# Designing a minibinder for the protein component of ribonuclease P

Arginine and lysine make a difficult surface to grip: their side chains are long, flexible and comfortable in water, so a binder must repay the cost of every group it buries. This site on the protein component of ribonuclease P from Alphaproteobacteria mixes many such residues with nonpolar patches and exposed backbone. The starting minibinder has 73 residues, with three helices and a long loop between the second and third.

Target sequence: MPARPPRLKQRREFQRVAAKGQRAARPGLVLQALPAPGQPLRVGFTTTKKLGNAVTRNRARRRLREAARLLLGDGRTAGFNLVLIGRDATATRDFETLLGDLRGALRQAGVSPAQRVAEPVR

Starting binder: ETEEEKDDRLIAFWQSLYARANEKEAQKLSDAIMVIIGGPEDEEDEPATEEEYNEAIATLNKFAKKNGVPEFQ

Computed backbone of the complex, before any changes:
Amino acid sequence: MPARPPRLKQRREFQRVAAKGQRAARPGLVLQALPAPGQPLRVGFTTTKKLGNAVTRNRARRRLREAARLLLGDGRTAGFNLVLIGRDATATRDFETLLGDLRGALRQAGVSPAQRVAEPVR
Amino acid sequence: ETEEEKDDRLIAFWQSLYARANEKEAQKLSDAIMVIIGGPEDEEDEPATEEEYNEAIATLNKFAKKNGVPEFQ
Repeated sequence: MPARPPRLKQRREFQRVAAKGQRAARPGLVLQALPAPGQPLRVGFTTTKKLGNAVTRNRARRRLREAARLLLGDGRTAGFNLVLIGRDATATRDFETLLGDLRGALRQAGVSPAQRVAEPVR
Repeated sequence: ETEEEKDDRLIAFWQSLYARANEKEAQKLSDAIMVIIGGPEDEEDEPATEEEYNEAIATLNKFAKKNGVPEFQ
């Protein structure tokens, strides 16, 4: 069972990652990734505050947390502070497609995803 | 230009200003960009108004003008 990655919780942590991190924008989310050598993986979740639907933002956050748990929760990724940013499409995009967006964003930002030996079901 | 392309340009603009800022200026720029990108999700937040977004952009542009950098358009 993948575990929840440790979280970024403080405003200043979000600001630092946004200022110094690599960003990778995908239709379903934006990833910001800042190397943190020698430290465990930590992940923050937020949504854009532009013209979004407020109810949709809560759903977007929940979907991003689940995507991160599935792709980063096996403990094989470390040495990064990540922020995942939801947009309006995050709440409604097909979930497997959203997982693909996160996987592509992680690769683009130079974050090694969890090992792809995800359960081969034959 | 799509909204996503504008967001990308705005964040890149902010990052370029941040690189030029001293510590106090960097904090002001970082506070401004939080209205645009958001912060910790577990708090109740109201959506940003158009006026708040415009104020954030104006804050960035004031710094840009002071430092001879073209303003965001």

All structures and binding effects described here are computed, and none is measured. Each design is compared with the reference, meaning the best design so far. Target residues are marked as such, and all others belong to the binder.

## 1. E4D

E4, in helix 1, lies against target R87 and forms a salt bridge with it. How does E4D alter the interaction?

The predicted interaction is enhanced, and this design becomes the reference. D4 keeps both contacts and adds a hydrogen bond from its backbone to target R87. The shorter acid may let the helix settle nearer the arginine without giving up the charge pair.

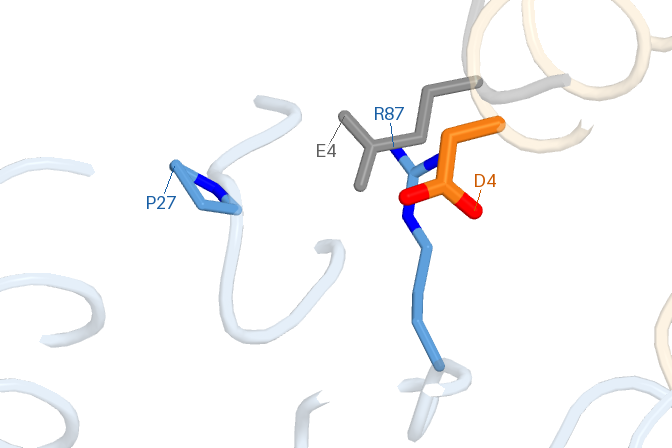
E4D beside target P27 and R87, with the old side chain gray, the new one orange and target residues blue. Dashes in these pictures mark polar contacts in a single prediction; only those that persist from model to model count as bonds in the text.

## 2. E3W+I37H+A48V

E3 in helix 1 pairs with target K50. In the loop, I37 grazes target A18, T46, T47, T48 and I85, while A48 rests on target K49. Is E3W+I37H+A48V a good idea for binding?

It is a bad idea: predicted binding drops sharply. W3 meets target K50 without a salt bridge, H37 contacts target T46 and T48, and V48 touches target K49 and K50. D7 also loses its bridge to target K50, so trading two charge pairs for packing probably contributes.

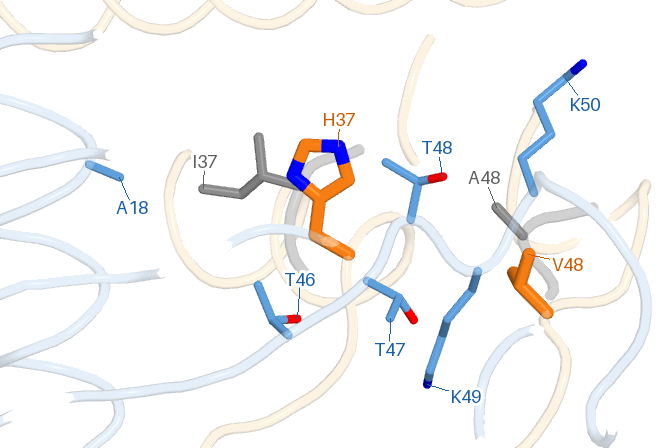
I37H and A48V with target A18 and T46 through K50.

## 3. I37M+E41Q

I37 makes only glancing contacts, while E41, further along the loop, bridges target R7 and R65. Is I37M+E41Q bad news for binding?

Yes, the prediction is much worse. The binder cannot be placed reliably, so its new contacts are unknown. Glutamine has glutamate's shape without its charge, which would plausibly weaken the hold on both arginines, though methionine may share the blame.

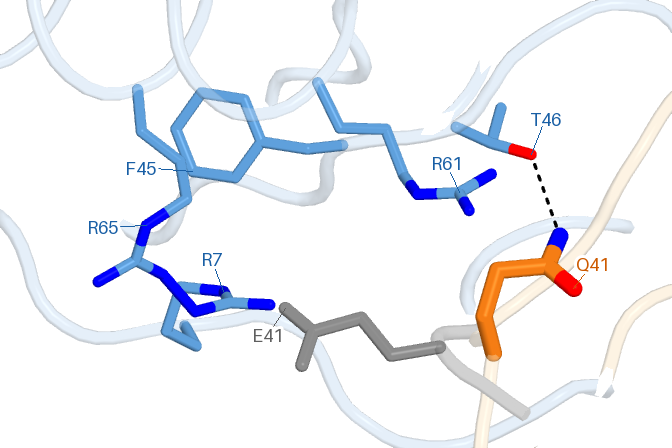
E41Q with target R7, F45, T46, R61 and R65.

## 4. Y18V+E41H

Y18 in helix 1 covers target A19, and E41 pairs with target R7 and R65. Does Y18V+E41H improve or worsen binding?

It greatly worsens predicted binding, and no trustworthy arrangement of the complex emerges. On chemical grounds, valine may be too short to replace the ring, and a mostly neutral histidine is a poor substitute for an acid between arginines.

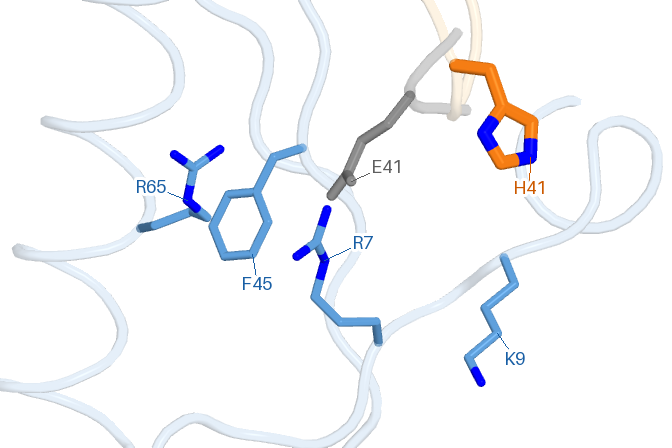
E41H with target R7, K9, F45 and R65.

## 5. E41W+P47I

In the loop, E41 holds target R7 and R65, and P47 sits against target G52 and R57. Does E41W+P47I raise binding?

It does not; modelled binding falls steeply. W41 hydrogen-bonds to target T46 and the backbone of target T47, and leans on target K49. I47 retains only target R57. These contacts apparently cannot replace the salt bridges, and removing proline may also loosen the loop.

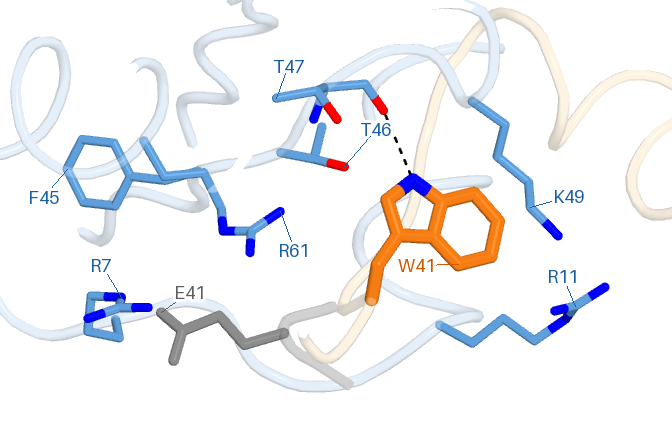
E41W with target R7, T46, T47, K49 and nearby residues.

## 6. D7E+I37R+P47R

D7 in helix 1 bridges target K50, I37 brushes the patch around target I85, and P47 touches target G52 and R57. Would binding suffer with D7E+I37R+P47R?

Yes, it is predicted to suffer badly. E7 leaves the lysine for target T48, R37 hydrogen-bonds to target Q32 and lies on target I85, and R47 makes only faint contact. Two added positive charges are probably unwelcome against such a basic surface.

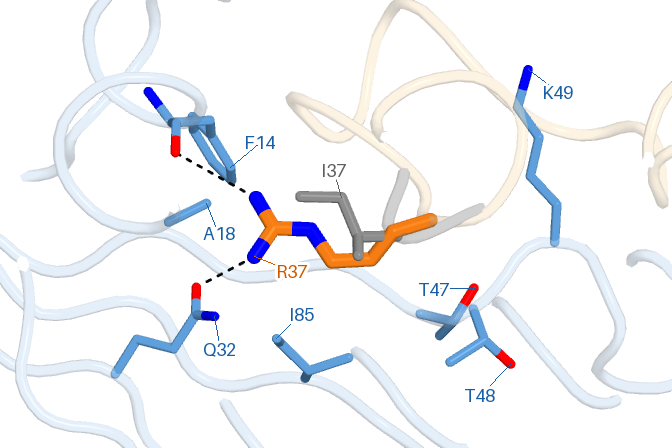
I37R with target A18, Q32, T48, I85 and nearby residues.

## 7. W14Y+K24A

W14 in helix 1 lies over target A18 and A19, while K24 in helix 2 has no lasting contact. How does W14Y+K24A alter the interaction?

The computed interaction is enhanced, and both substitutions carry forward. Y14 covers the same alanines. Binder Q15 gains contact with target A19 and a hydrogen bond to the backbone of target G21. The smaller ring may seat helix 1 better, or removing a lysine may ease long-range repulsion.

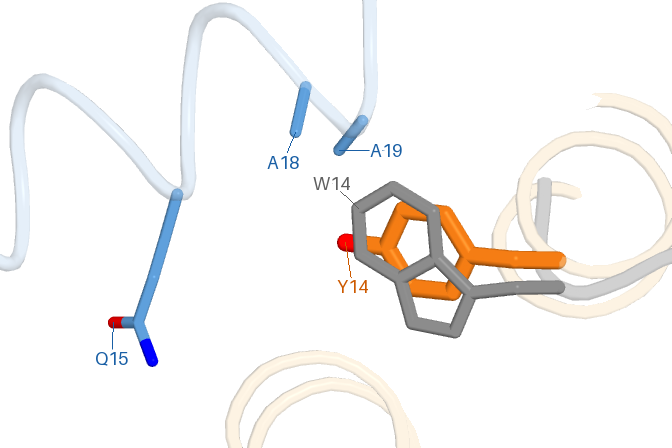
W14Y with target Q15, A18 and A19.

## 8. E44D+A48S

Both loop residues engage target K49, E44 through a salt bridge and A48 through packing and a hydrogen bond between backbones. Is E44D+A48S a good idea for binding?

It is a good idea: predicted affinity rises, giving a new reference. D44 keeps the bridge and adds a backbone hydrogen bond to that lysine, while S48 keeps the bond between backbones. G38 now pairs with the backbone of target T47, although some contacts disappear, including D7's salt bridge. A better alignment of loop and target strand may explain the gain.

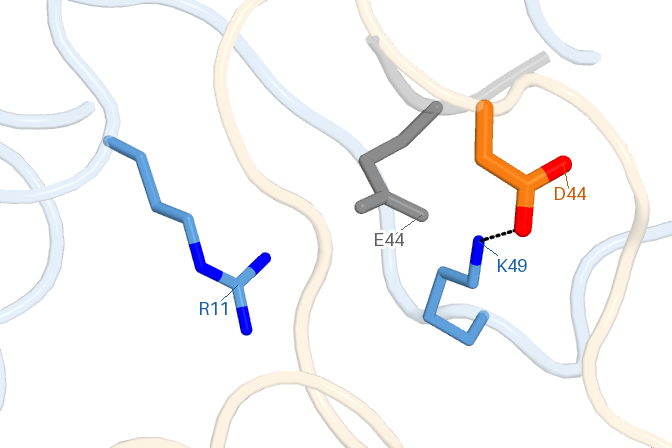
E44D with target R11 and K49.

## 9. E3L+M34Y

E3 bridges target K50, and M34 in helix 2 fits against target R11 and Q15. Is E3L+M34Y bad news for binding?

Yes, predicted binding weakens. L3 touches the lysine without pairing with its charge, and Y34 keeps only target R11. S30 and D31 both lose hydrogen bonds to target Q15. Besides the lost bridge, a rigid ring may fit less well here than flexible methionine.

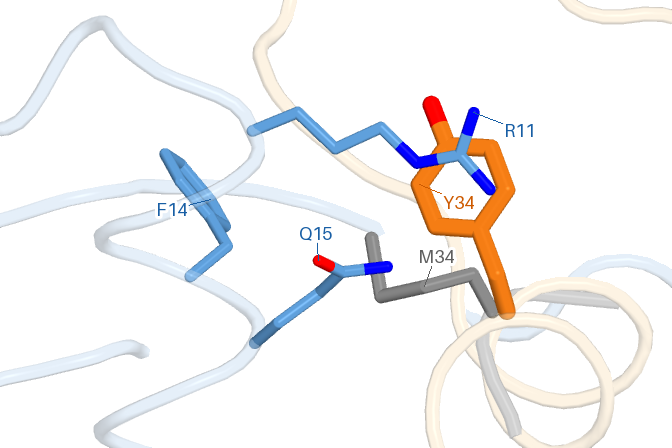
M34Y with target R11, F14 and Q15.

## 10. S48D+E50K

S48 shares a backbone hydrogen bond with target K49, and E50 in helix 3 bridges target K50. Does S48D+E50K improve or worsen binding?

It worsens modelled binding. D48 rests on target K49 and bonds to the backbone of target K50, while the binder's new lysine finds no steady partner. G38 and E46 lose backbone bonds to the target. Reversing a paired charge and disturbing the loop are both plausible costs.

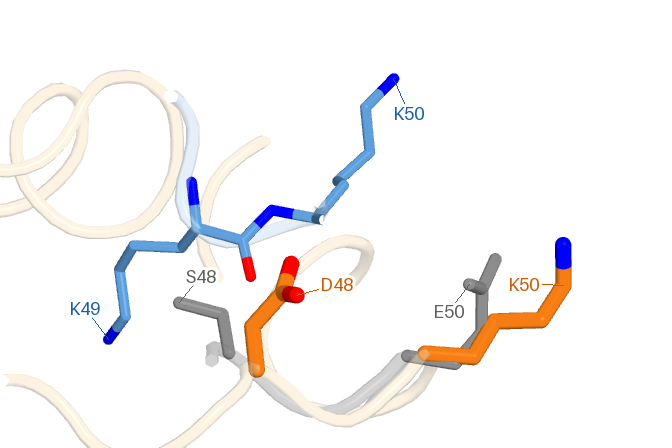
S48D and E50K with target K49 and K50.

## 11. D4M+D42E+E43M

D4 pairs with target R87. In the loop, D42 has no steady partner and E43 lies against target R11. Does D4M+D42E+E43M raise binding?

No, it lowers predicted binding. M4 still touches target R87 but cannot form a salt bridge, and neither E42 nor M43 holds a contact. Removing two acids probably reduces attraction to the target.

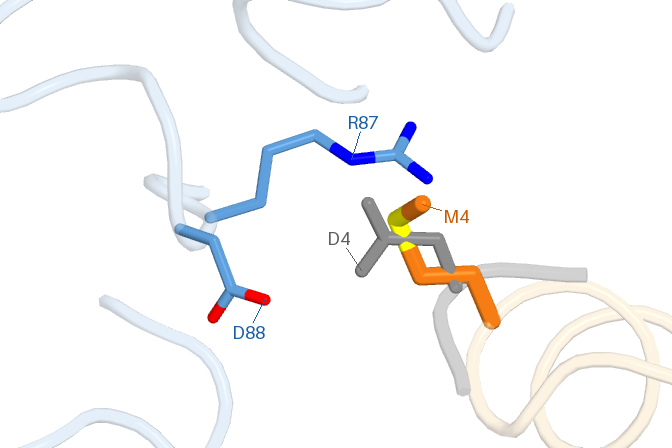
D4M with target R87 and D88.

## 12. E3D+G38P+E41P

E3 bridges target K50, and the loop backbone at G38 bonds to target T46 and T47. E41 bridges target R7 and R65 and touches target R61. Would binding suffer with E3D+G38P+E41P?

Yes, it is expected to suffer greatly. D3 scarcely reaches its lysine, P38 merely rests on target T47 and K49, and P41 keeps only target R61. Proline lacks an amide hydrogen and restricts backbone shape, so lost loop hydrogen bonds probably compound the lost salt bridges.

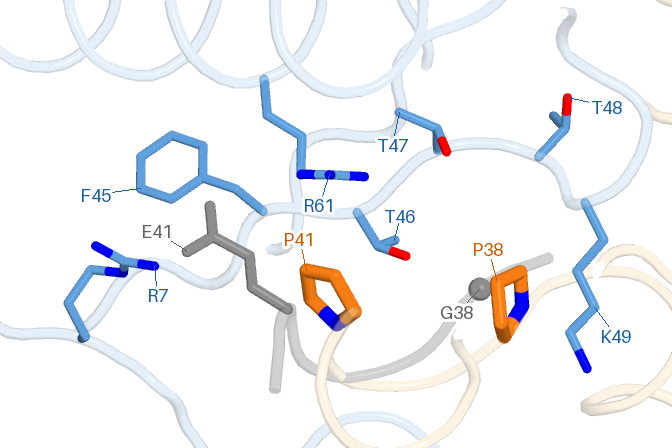
G38P and E41P with target R7, F45 through K49, and R61.

## 13. D8E+V35D

D8 in helix 1 bridges target R23 and R87, and V35 in helix 2 grazes target K49. How does D8E+V35D alter the interaction?

The predicted interaction is strongly diminished. E8 loses both bridges and lies on target A25, while D35 still only grazes the lysine. The binder is more negative yet fares worse, suggesting that an acid's reach and placement matter as well as its charge.

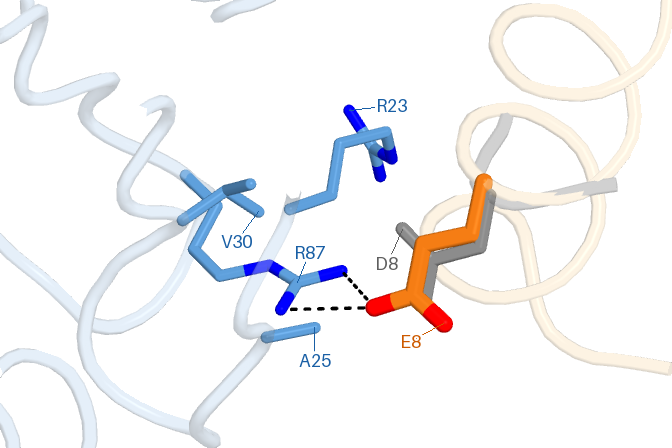
D8E with target R23, A25, V30 and R87.

## 14. D7N+I11L+K28E

In helix 1, D7 now only brushes target T48, and I11 rests on target R23. K28 in helix 2 has no stable contact. Is D7N+I11L+K28E a good idea for binding?

It is a good idea: computed affinity rises, and all three substitutions join the reference. N7 and L11 touch the target only lightly, and E28 has no steady partner, but binder Q15 gains hydrogen bonds to target R23 and the backbone of target A19. The substituted residues' own contacts do not explain the gain; a helix shift or more favorable overall charge might.

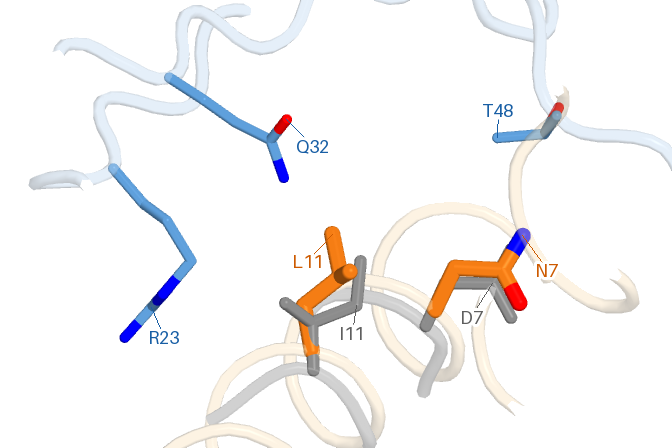
I11L and D7N with target R23, Q32 and T48.

## 15. D8K+L11I+Y53F

D8 bridges target R87, L11 skims target R23 and Q32, and Y53 in helix 3 lies along target K50. Is D8K+L11I+Y53F bad news for binding?

Yes, predicted binding is far poorer, with no dependable placement of the binder. Putting lysine where an acid meets an arginine is the likeliest cause. Earlier references accommodate I11, but loss of the tyrosine hydroxyl could also matter.

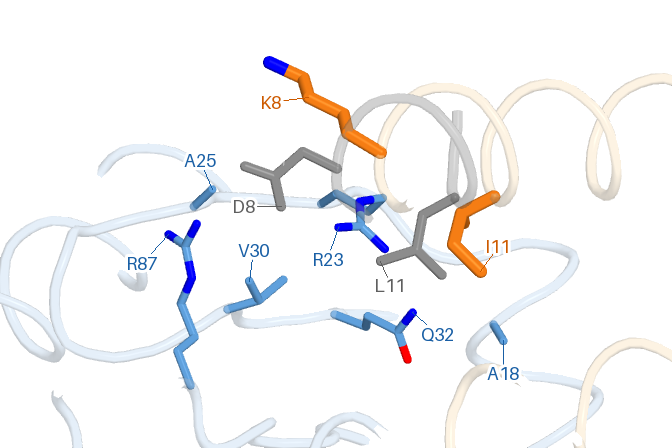
D8K and L11I with target R23, Q32, R87 and nearby residues.

## 16. Y18E+E41Q

Y18 covers target A19 and K20, and E41 engages target R7, R61 and R65. Does Y18E+E41Q improve or worsen binding?

It worsens predicted binding by a wide margin. E18 keeps contact with target A19 and bridges target K20, but Q41 has no lasting partner, and several contacts elsewhere vanish. The new bridge seemingly cannot make up for losing the ring and releasing the arginine cluster.

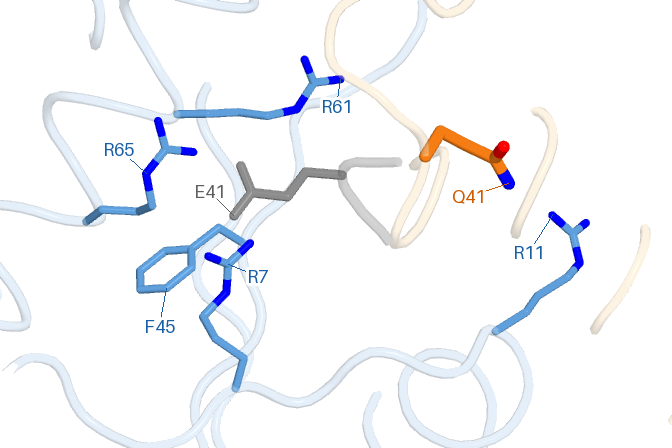
E41Q with target R7, R11, F45, R61 and R65.

## 17. I37V+E46F

In the loop, I37 now sits against target I85, and the backbone of E46 bonds to target K49. Does I37V+E46F raise binding?

It does not; predicted binding is about flat, and the reference stays. V37 and F46 preserve both contacts. Valine offers a similar branched, nonpolar surface, and a backbone bond can survive a change of side chain, which probably explains the tolerance.

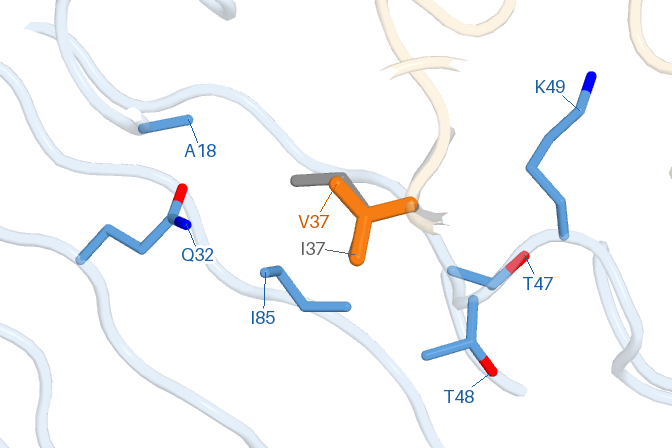
I37V with target A18, Q32, I85 and nearby residues.

## 18. I37N+Y53E

I37 contacts target I85, and Y53 lies against target K50. Would binding suffer with I37N+Y53E?

Yes, modelled binding suffers. Both contacts persist and E53 even adds a salt bridge to the lysine, although binder Q15 loses its bond to target R23. The contacts explain little here. Placing a polar amide against isoleucine, or removing the aromatic surface, may cost more than the bridge returns.

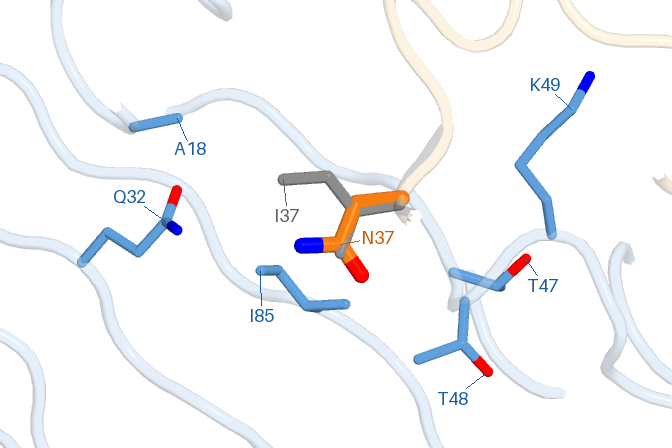
I37N with target A18, Q32, I85 and nearby residues.

## 19. G39A+E41M

The loop backbone at G39 bonds to target T46, and E41 engages target R7, R61 and R65. How does G39A+E41M alter the interaction?

The predicted interaction is diminished. A39 lies against target R11 and F14 instead, and M41 holds no steady contact. G38 loses its bond to target T47, and P40 leaves target R11. The added methyl and missing charge may together displace the loop.

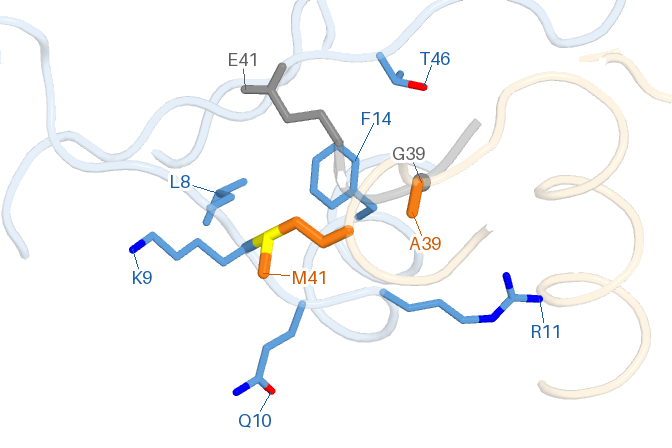
E41M and G39A, with the old binder laid onto the new pose, near target K9, R11, F14 and T46.

## What this target wants from a binder

Design 14 is the best overall, with a confidently modelled interface and far better predicted binding than the start. It carries E4D+D7N+I11L+W14Y+K24A+K28E+E44D+A48S.

Final binder: ETEDEKNDRLLAFYQSLYARANEAEAQELSDAIMVIIGGPEDEDDEPSTEEEYNEAIATLNKFAKKNGVPEFQ

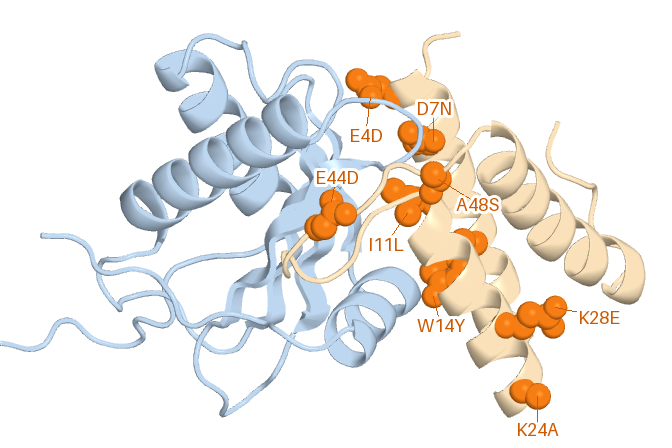
The final complex, with the target pale blue, the binder pale orange and side chains that differ from the start as orange spheres.

The predictions favor acids placed precisely against basic residues: D4 and D8 at target R87, E3 and E50 at target K50, D31 at target R11, E41 at target R7 and R65, and D45 at target R57 and R61. Every design that replaces E41 fares worse, though always alongside other substitutions. Only E4D is tested alone, so the other positional preferences are inferences.

The favored loop runs closely along the target. G38 and G39 make backbone bonds around target T46 and T47, while I36, E46 and S48 do so at target K49. P40 covers the patch around target F14, and P47 meets target R57. Elsewhere, the models favor tyrosines at 14 and 18 over target A19, a hydrogen-bonding glutamine at 15, flexible methionine at 34, isoleucine or valine at 37, and tyrosine at 53.

The predictions argue against adding positive charge, removing paired acids, replacing the loop glycines or putting polar side chains at 37. Even exchanging aspartate and glutamate calls for care, since the shorter acid appears to suit positions 4, 8 and 44, and the longer one position 3.